# Substitutions in a minibinder against a Burkholderia NTF2 family protein

The target was a nuclear transport factor 2 family protein from Burkholderia multivorans.

Target sequence: MKTSSHDASNLPRAIVSFFSHLATDPQAVARCFTEDAVVLDERREHYGSAAIAAWNADVIAKYACTTEPVSSQTIGAQTTVTANVSGNFPASPIRLRFRFTVAGDLIIRLEISP

Starting binder sequence: SERDRRLLADASREAVERLRGVLERGDDAERVMRELAARFKRLPEMASPYWEAMKQLIIRLMDEFLRGEGGDPEDQVREIFQAAKDTLDFLLR

Backbone model:
């Protein structure tokens, strides 16, 4: 049952899996992406599976984040998920947008921004 | 970036030092806060949204103090001092 157009319940499986593992399992996060995918976060690009796993591990170590999606919007191949991000940093929580581009069953690009 | 980290940490360190002077020596709270707010507002936008949020929290608290909003002014100064100290401590980890 859908609750609204900005509900996260209709996300592609790769995106659901991404959020499910984001706080705890960098290898599982990396497996949500294609081999040559890219993550853009903090104005830095992380290309490929190994770099994406390293990126996630670094974020976990720095901020100990818990990320809760609150809404989503899909336009074409791009899905934007807005999420509350809580962690062990001053000014927690913050709200971030996760802009995914999906090809088939995997993520090919993710851009994270306020 | 390491530059962003240094810039925010240096501003936070100045805030801690000067606000301690307000609290312990009775330095002019309004003048000190006005100068600190100006310094924080001149910082570049941080590449890290986490650090940007820390910067913006401090700016918001300083502006509230300068507008005379909120509760007891001494409590506001202590809150700003603590926000700056928490930010500095986090950045130096």
């Amino acid at each position: 049952m859908k609750t609204s157009s900005h509900d996260a319940s209709n996300l592609p499986r790769a995106i659901v899996s991404f959020f499910s593992h984001l706080a705890t399992d960098p290898q599982a996060v990396a497996r949500c992406f294609t081999e040559d995918a890219v993550v853009l976060d903090e104005r830095r690009e992380h290309y490929g599976s190994a770099a994406i796993a390293a990126w996630n591990a670094d974020v976990i170590a720095k901020y100990a984040c818990t990320t809760e999606p609150v809404s989503s919007q899909t336009i074409g191949a791009q899905t934007t998920v807005t999420a509350n991000v809580s962690g062990n940093f001053p000014a927690s929580p913050i709200r971030l947008r996760f802009r995914f581009t999906v090809a088939g069953d995997l993520i090919i690009r993710l851009e994270i921004s306020p | 970036s390491e530059r962003d980290r240094r810039l925010l940490a240096d501003a936070s360190r100045e805030a801690v030092e000067r606000l301690r002077g307000v609290l312990e020596r009775g330095d002019d709270a309004e003048r000190v806060m006005r100068e600190l707010a100006a310094r924080f507002k001149r910082l570049p936008e941080m590449a890290s949204p986490y650090w940007e949020a820390m910067k913006q929290l401090i700016i918001r608290l300083m502006d509230e103090f300068l507008r005379g909003e909120g509760g007891d002014p001494e409590d506001q100064v202590r809150e700003i001092f603590q926000a700056a100290k928490d930010t500095l401590d986090f950045l130096l980890r």

All structures and binding outcomes here were predictions, with no experimental measurements behind them.

## Helices 3 and 4 and the adjoining loop

The binder carrying L57K+F90I fell far below the starting design in predicted binding. Binder Leu57, on helix 3, had rested against target Ala91, and binder Phe90, on helix 4, against target Tyr63, Phe89 and Pro90. The variant could not be placed reliably on the target. Lost hydrophobic packing was a likely cause, though either substitution could have been responsible. The starting design remained the parent, meaning the best design so far, from which each new variant was made.

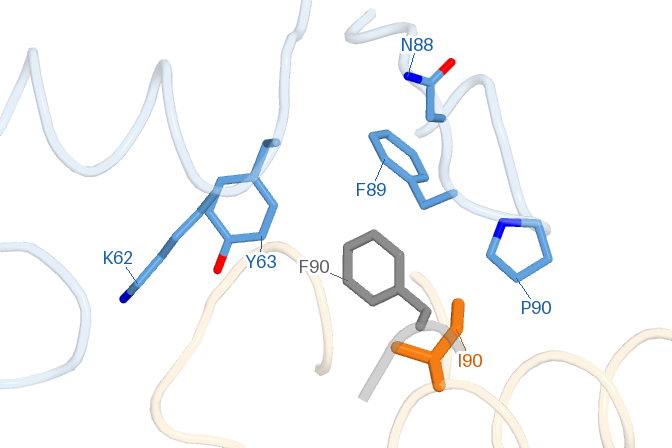
F90I beside target Lys62, Tyr63, Asn88, Phe89 and Pro90, with the old side chain gray, the new one orange and target residues blue. Throughout, dashed lines are the polar contacts of just the one model drawn; the text counts only contacts that most of the models share.

The A47G+Y50F variant's modelled binding was much poorer than the parent's. Binder Ala47, in the loop before helix 3, had lain against target Arg43, while binder Tyr50, on that helix, had nestled among target Tyr63, Cys65, Phe89 and Ile94. No trustworthy bound arrangement emerged. Glycine removed a methyl group and may have loosened the loop.

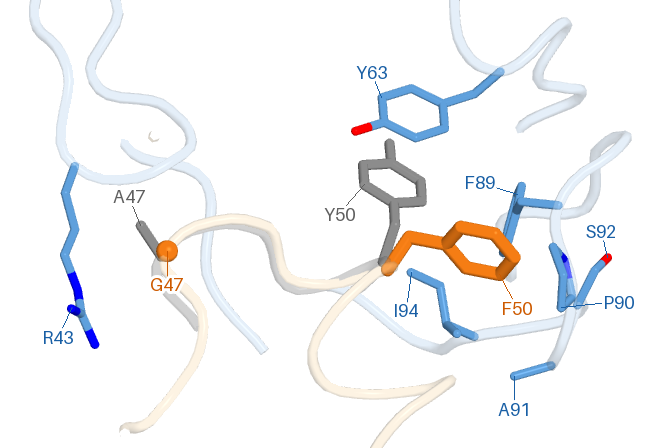
A47G+Y50F overlaid on the parent's pose, with target Arg43, Tyr63, Phe89 and Ile94.

Y50F was then tested alone, and it lowered the predicted affinity. Binder Phe50 kept the tyrosine's partners and added target Val85, so lost packing did not explain the decline. The site may have preferred a polar tip on this side chain. The steeper fall of the preceding pair suggested that A47G had done additional harm.

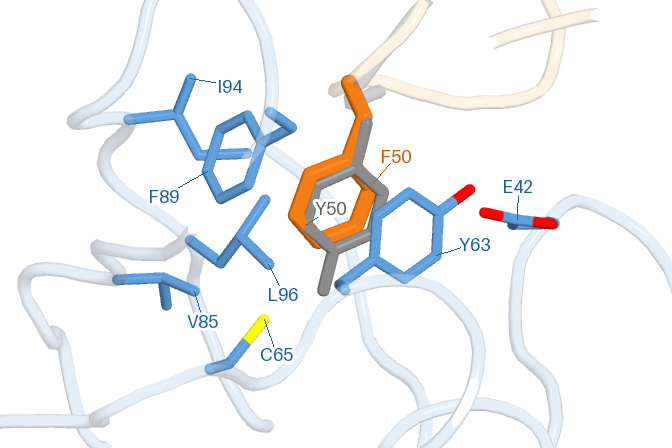
Y50F among target Tyr63, Cys65, Val85, Phe89 and Ile94.

Next to the parent, the A53W variant was predicted to bind far worse. Binder Ala53, on helix 3, had only grazed target Ala91 and Ile94, and with tryptophan the binder's placement became uncertain. There was probably too little room for an indole ring.

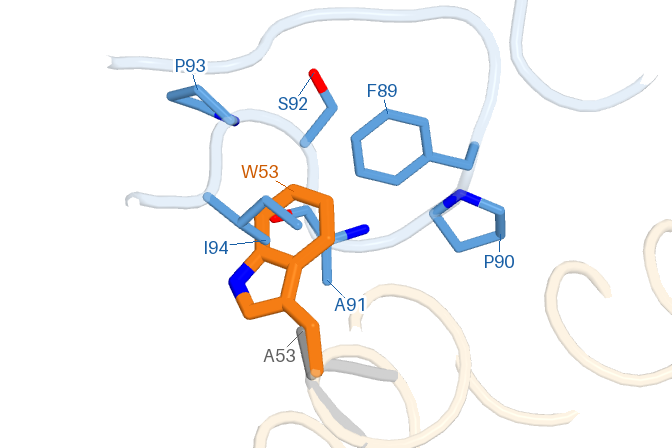
A53W overlaid on the parent's pose, with target Phe89 through Ile94.

The binder carrying E52Q+T87V outperformed the parent in predicted binding. Binder position 52, on helix 3, made no lasting target contact with either residue. On helix 4, Thr87 had only brushed target Pro90, whereas Val87 packed against it. Exchanging a hydroxyl for a methyl plausibly suited the nonpolar proline ring, but neither substitution was tested alone. Both were carried forward in the new parent.

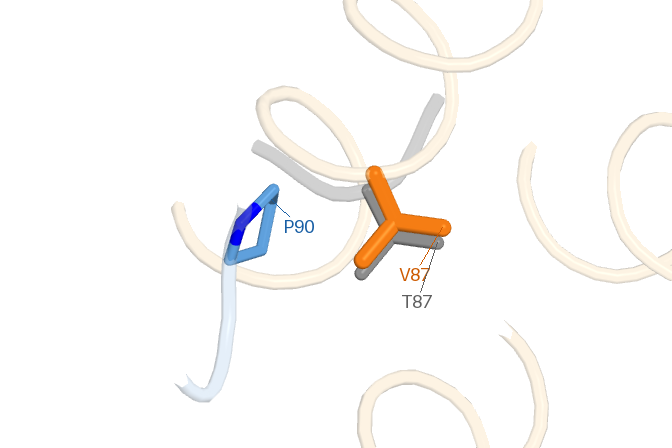
T87V beside target Pro90.

The L61K variant's computed binding roughly paralleled the parent's. Neither leucine nor lysine at this helix 3 position engaged the target consistently, which probably explained why the charge was tolerated. The substitution was not kept.

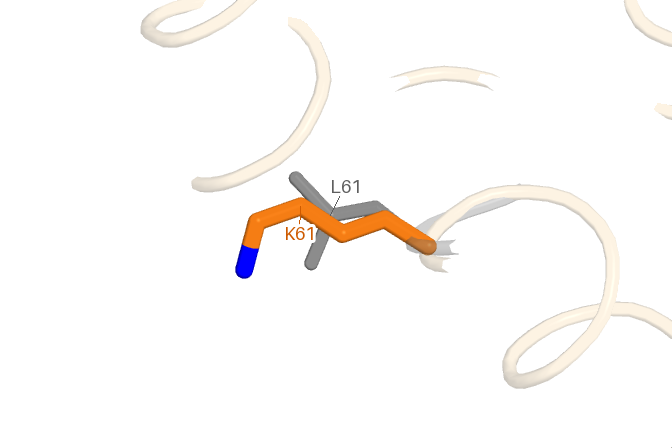
L61K, with no target residue near enough to draw.

With F90D, the expected affinity dropped sharply relative to the parent. The binder's ring had covered target Tyr63, Phe89 and Pro90, and the aspartate variant yielded no dependable complex. A short, charged side chain is costly to bury and was presumably a poor partner for these rings. This single substitution showed that binder Phe90 mattered on its own.

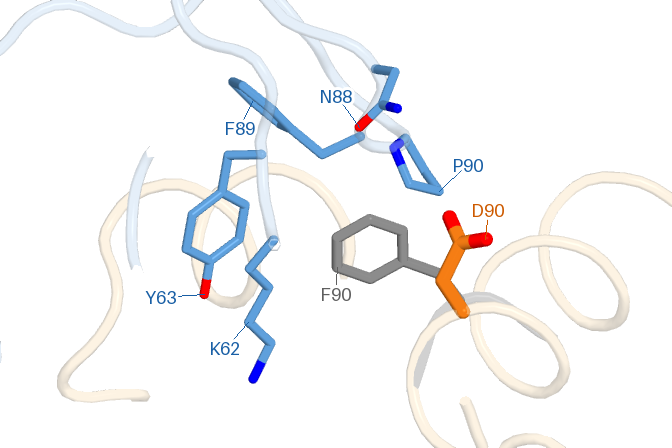
F90D overlaid on the parent's pose, with target Tyr63, Asn88, Phe89 and Pro90.

## Helix 2 and the loop facing target Glu42 and Arg43

Compared with the parent, the M46D variant was predicted to bind worse. Binder Met46, in the loop, had made glancing contact with target Arg43. Aspartate might have paired with that arginine, yet it formed no persistent target contact, although binder Phe90 gained one with target Asn88. The contacts did not clearly explain the loss.

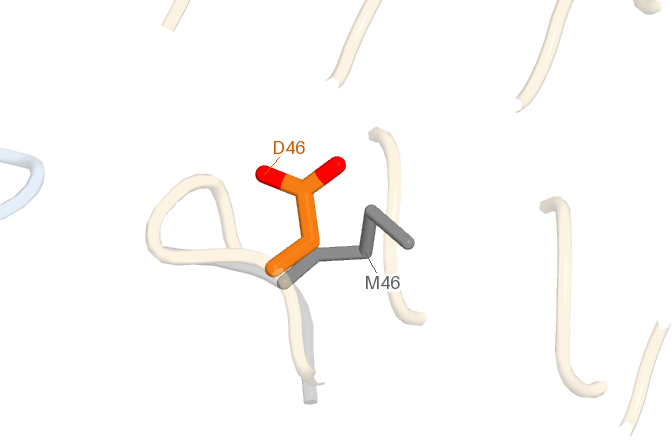
M46D, with no target residue within drawing range.

The binder carrying A38E about matched the parent in modelled binding. This helix 2 position had no regular target partner before or after, consistent with a site outside the interface. Alanine was retained.

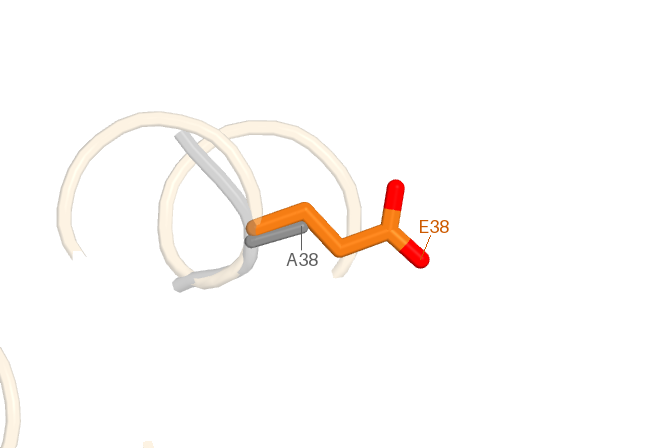
A38E, with no target residue close enough to appear.

The S48D variant's predicted binding fell far short of the parent's. Binder Ser48, in the loop, had packed against target Glu42 and hydrogen bonded to it. Aspartate stayed against Glu42 but lost the bond and brought two negative charges together, so repulsion was the likely penalty.

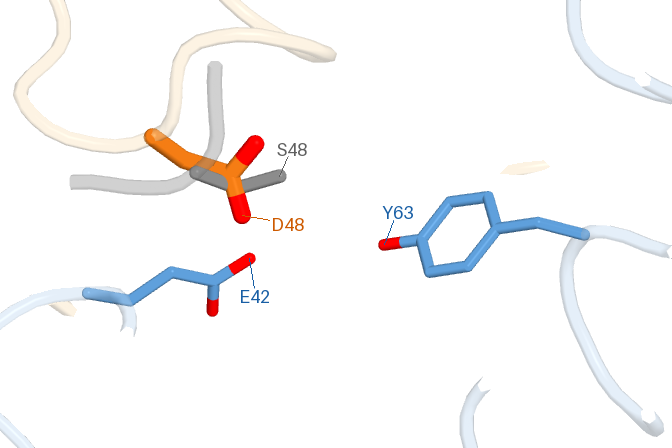
S48D beside target Glu42 and Tyr63.

## Around target Tyr63 and the Asn88–Pro90 loop

Next came W51D+V87L, which lowered the computed affinity relative to the parent. Binder position 51, on helix 3, skimmed target Tyr63 with either residue, while binder Leu87 only brushed target Pro90, where valine had fitted closely. Elsewhere, binder Ser48 gained a hydrogen bond to target Tyr63, and binder Tyr50 and Phe90 reached target Val85 and Asn88, respectively. These gains did not rescue the variant. Leucine's shape may have suited the proline less well, but its effect could not be separated from the aspartate's.

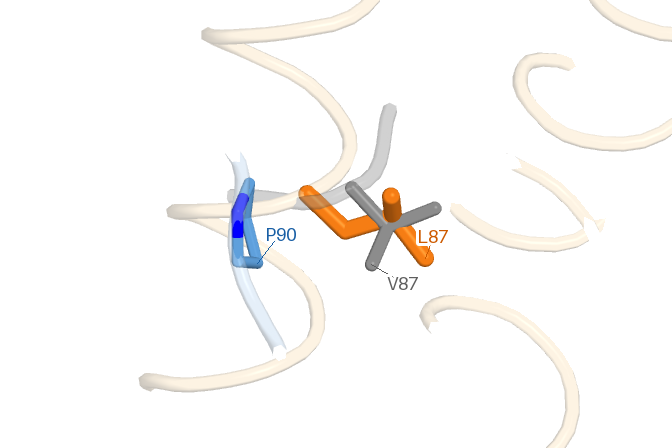
V87L beside target Pro90.

Next to the parent, the Y50R variant was predicted to bind about equally well. Binder Arg50 lost contact with target Cys65 but still lay against Tyr63, Phe89 and Ile94, and it formed a salt bridge with target Glu42. Binder Phe90 also reached target Asn88. Arginine's hydrocarbon stem apparently stood in for much of the ring, though the salt bridge brought no net gain.

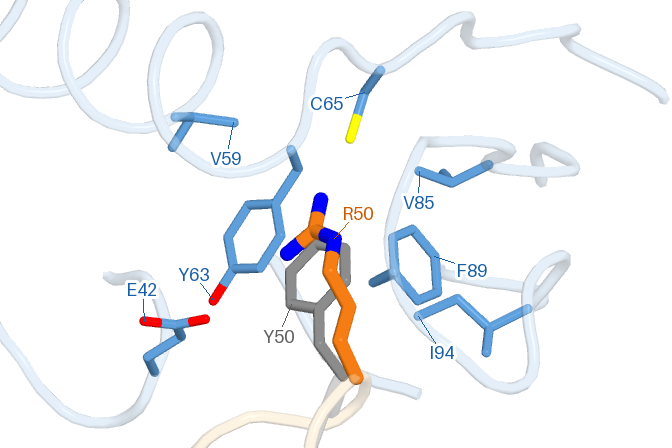
Y50R among target Glu42, Tyr63, Cys65, Phe89 and Ile94.

The binder carrying Y50K also roughly matched the parent in predicted binding. Lysine packed against the same target residues as arginine, without the bridge to Glu42. Meanwhile, binder Glu45 formed a salt bridge with target Arg43, and binder Phe90 met target Asn88. Together with Y50F, these variants suggested that position 50 favored a nonpolar body ending in a polar group. Tyr50 stayed in the parent.

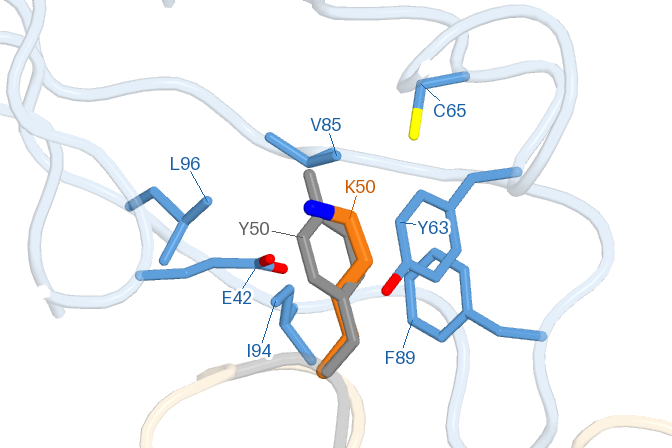
Y50K among target Glu42, Tyr63, Cys65, Phe89 and Ile94.

The W51Q variant's modelled binding surpassed the parent's. Binder Trp51 had lightly touched target Tyr63, whereas glutamine had no stable target partner. Binder Phe90 gained contact with target Asn88, and binder Met54 lost its contact with target Phe89. The Asn88 contact had also appeared in unimproved variants, so the contacts offered no clear explanation. This variant became the parent.

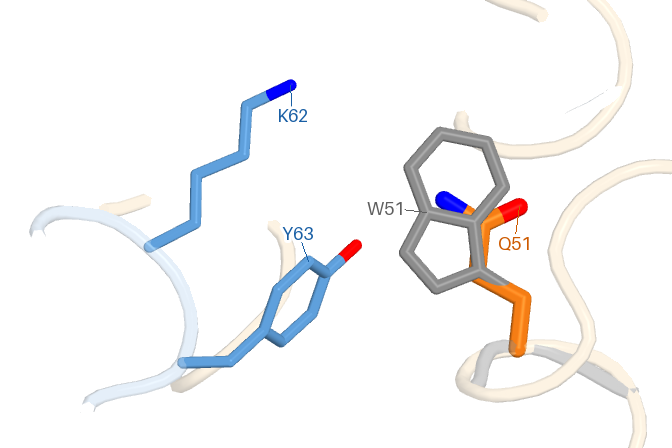
W51Q near target Lys62 and Tyr63.

With Q51Y+D75E, the expected affinity was neither appreciably raised nor lowered. Binder Tyr51 restored a faint contact with target Tyr63, while position 75, on helix 4, remained unengaged. Binder Arg93 gained a hydrogen bond to the backbone of target Asn88, and binder Ser48 lost its bond to target Glu42. These changes may have offset each other, and neither substitution was kept.

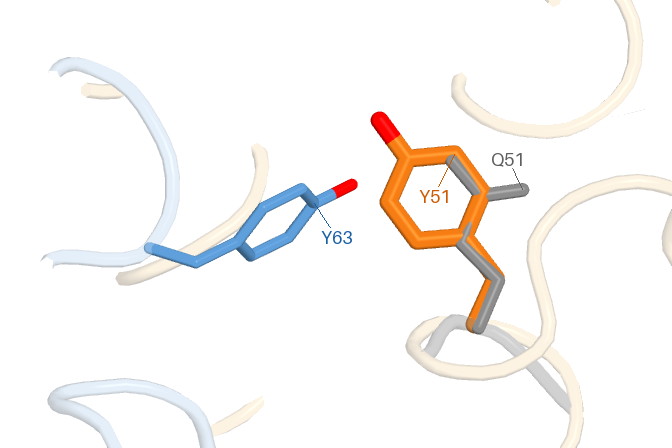
Q51Y near target Tyr63.

Compared with the parent, the R93Y variant was predicted to bind worse. Arg93, at the binder's C terminus, had grazed target Lys62 and Asn88, while tyrosine held no steady contact. The flexible arginine may have offered transient polar interactions, but such slight contacts left the cause uncertain.

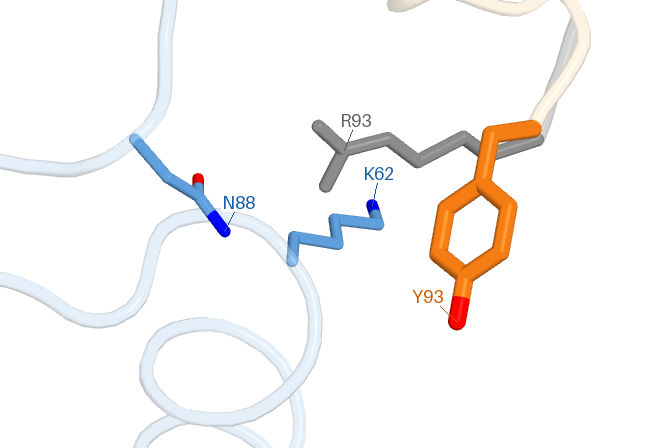
R93Y near target Lys62 and Asn88.

The binder carrying V87G greatly underperformed the parent in predicted binding. Binder Val87 had sat against target Pro90, and without its side chain no bound position could be assigned with confidence. Glycine probably both emptied that space and destabilized helix 4.

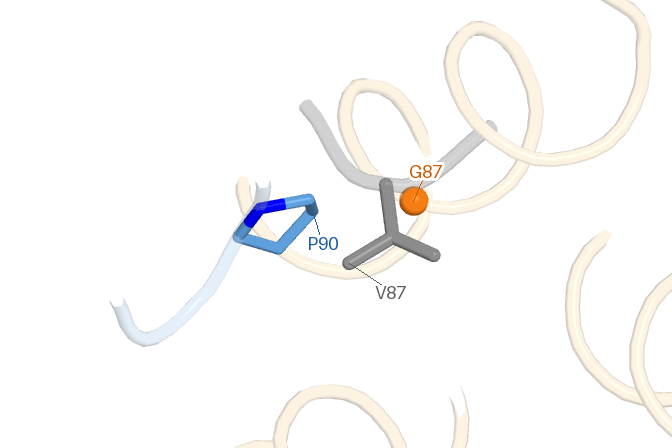
V87G beside target Pro90.

## The interface as a whole

The best design carried E52Q+T87V+W51Q and was predicted to bind far better than the starting design.

Final binder sequence: SERDRRLLADASREAVERLRGVLERGDDAERVMRELAARFKRLPEMASPYQQAMKQLIIRLMDEFLRGEGGDPEDQVREIFQAAKDVLDFLLR

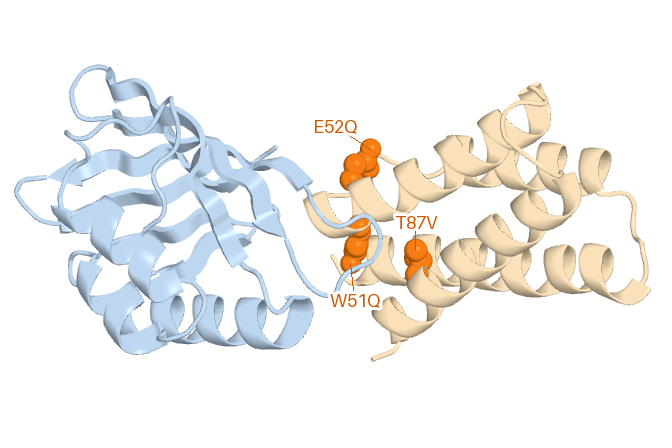
The final complex, with the target pale blue, the binder pale orange and the side chains changed by E52Q+T87V+W51Q as orange spheres.

The predictions favored mostly nonpolar cover for the target loop from Asn88 to Ala91. Binder Phe90 supplied an aromatic ring against target Tyr63, Asn88, Phe89 and Pro90, and a compact valine appeared to suit binder position 87. Binder Met54 and Asp86 also lay against target Pro90, Leu57 against target Ala91, and Pro49 against target Leu96 and Pro114, although none of these four was varied alone.

At binder position 50, the predictions favored a long side chain with a polar end, with tyrosine, arginine and lysine performing similarly. They also favored a small, neutral Ser48 beside target Glu42, glutamine over tryptophan at binder position 51, and keeping binder Met46, Ala47 and Arg93. The changes they most strongly disfavored were aspartate at binder position 48 or 90, a bulky ring at 53, and glycine at 87 or, probably, at 47.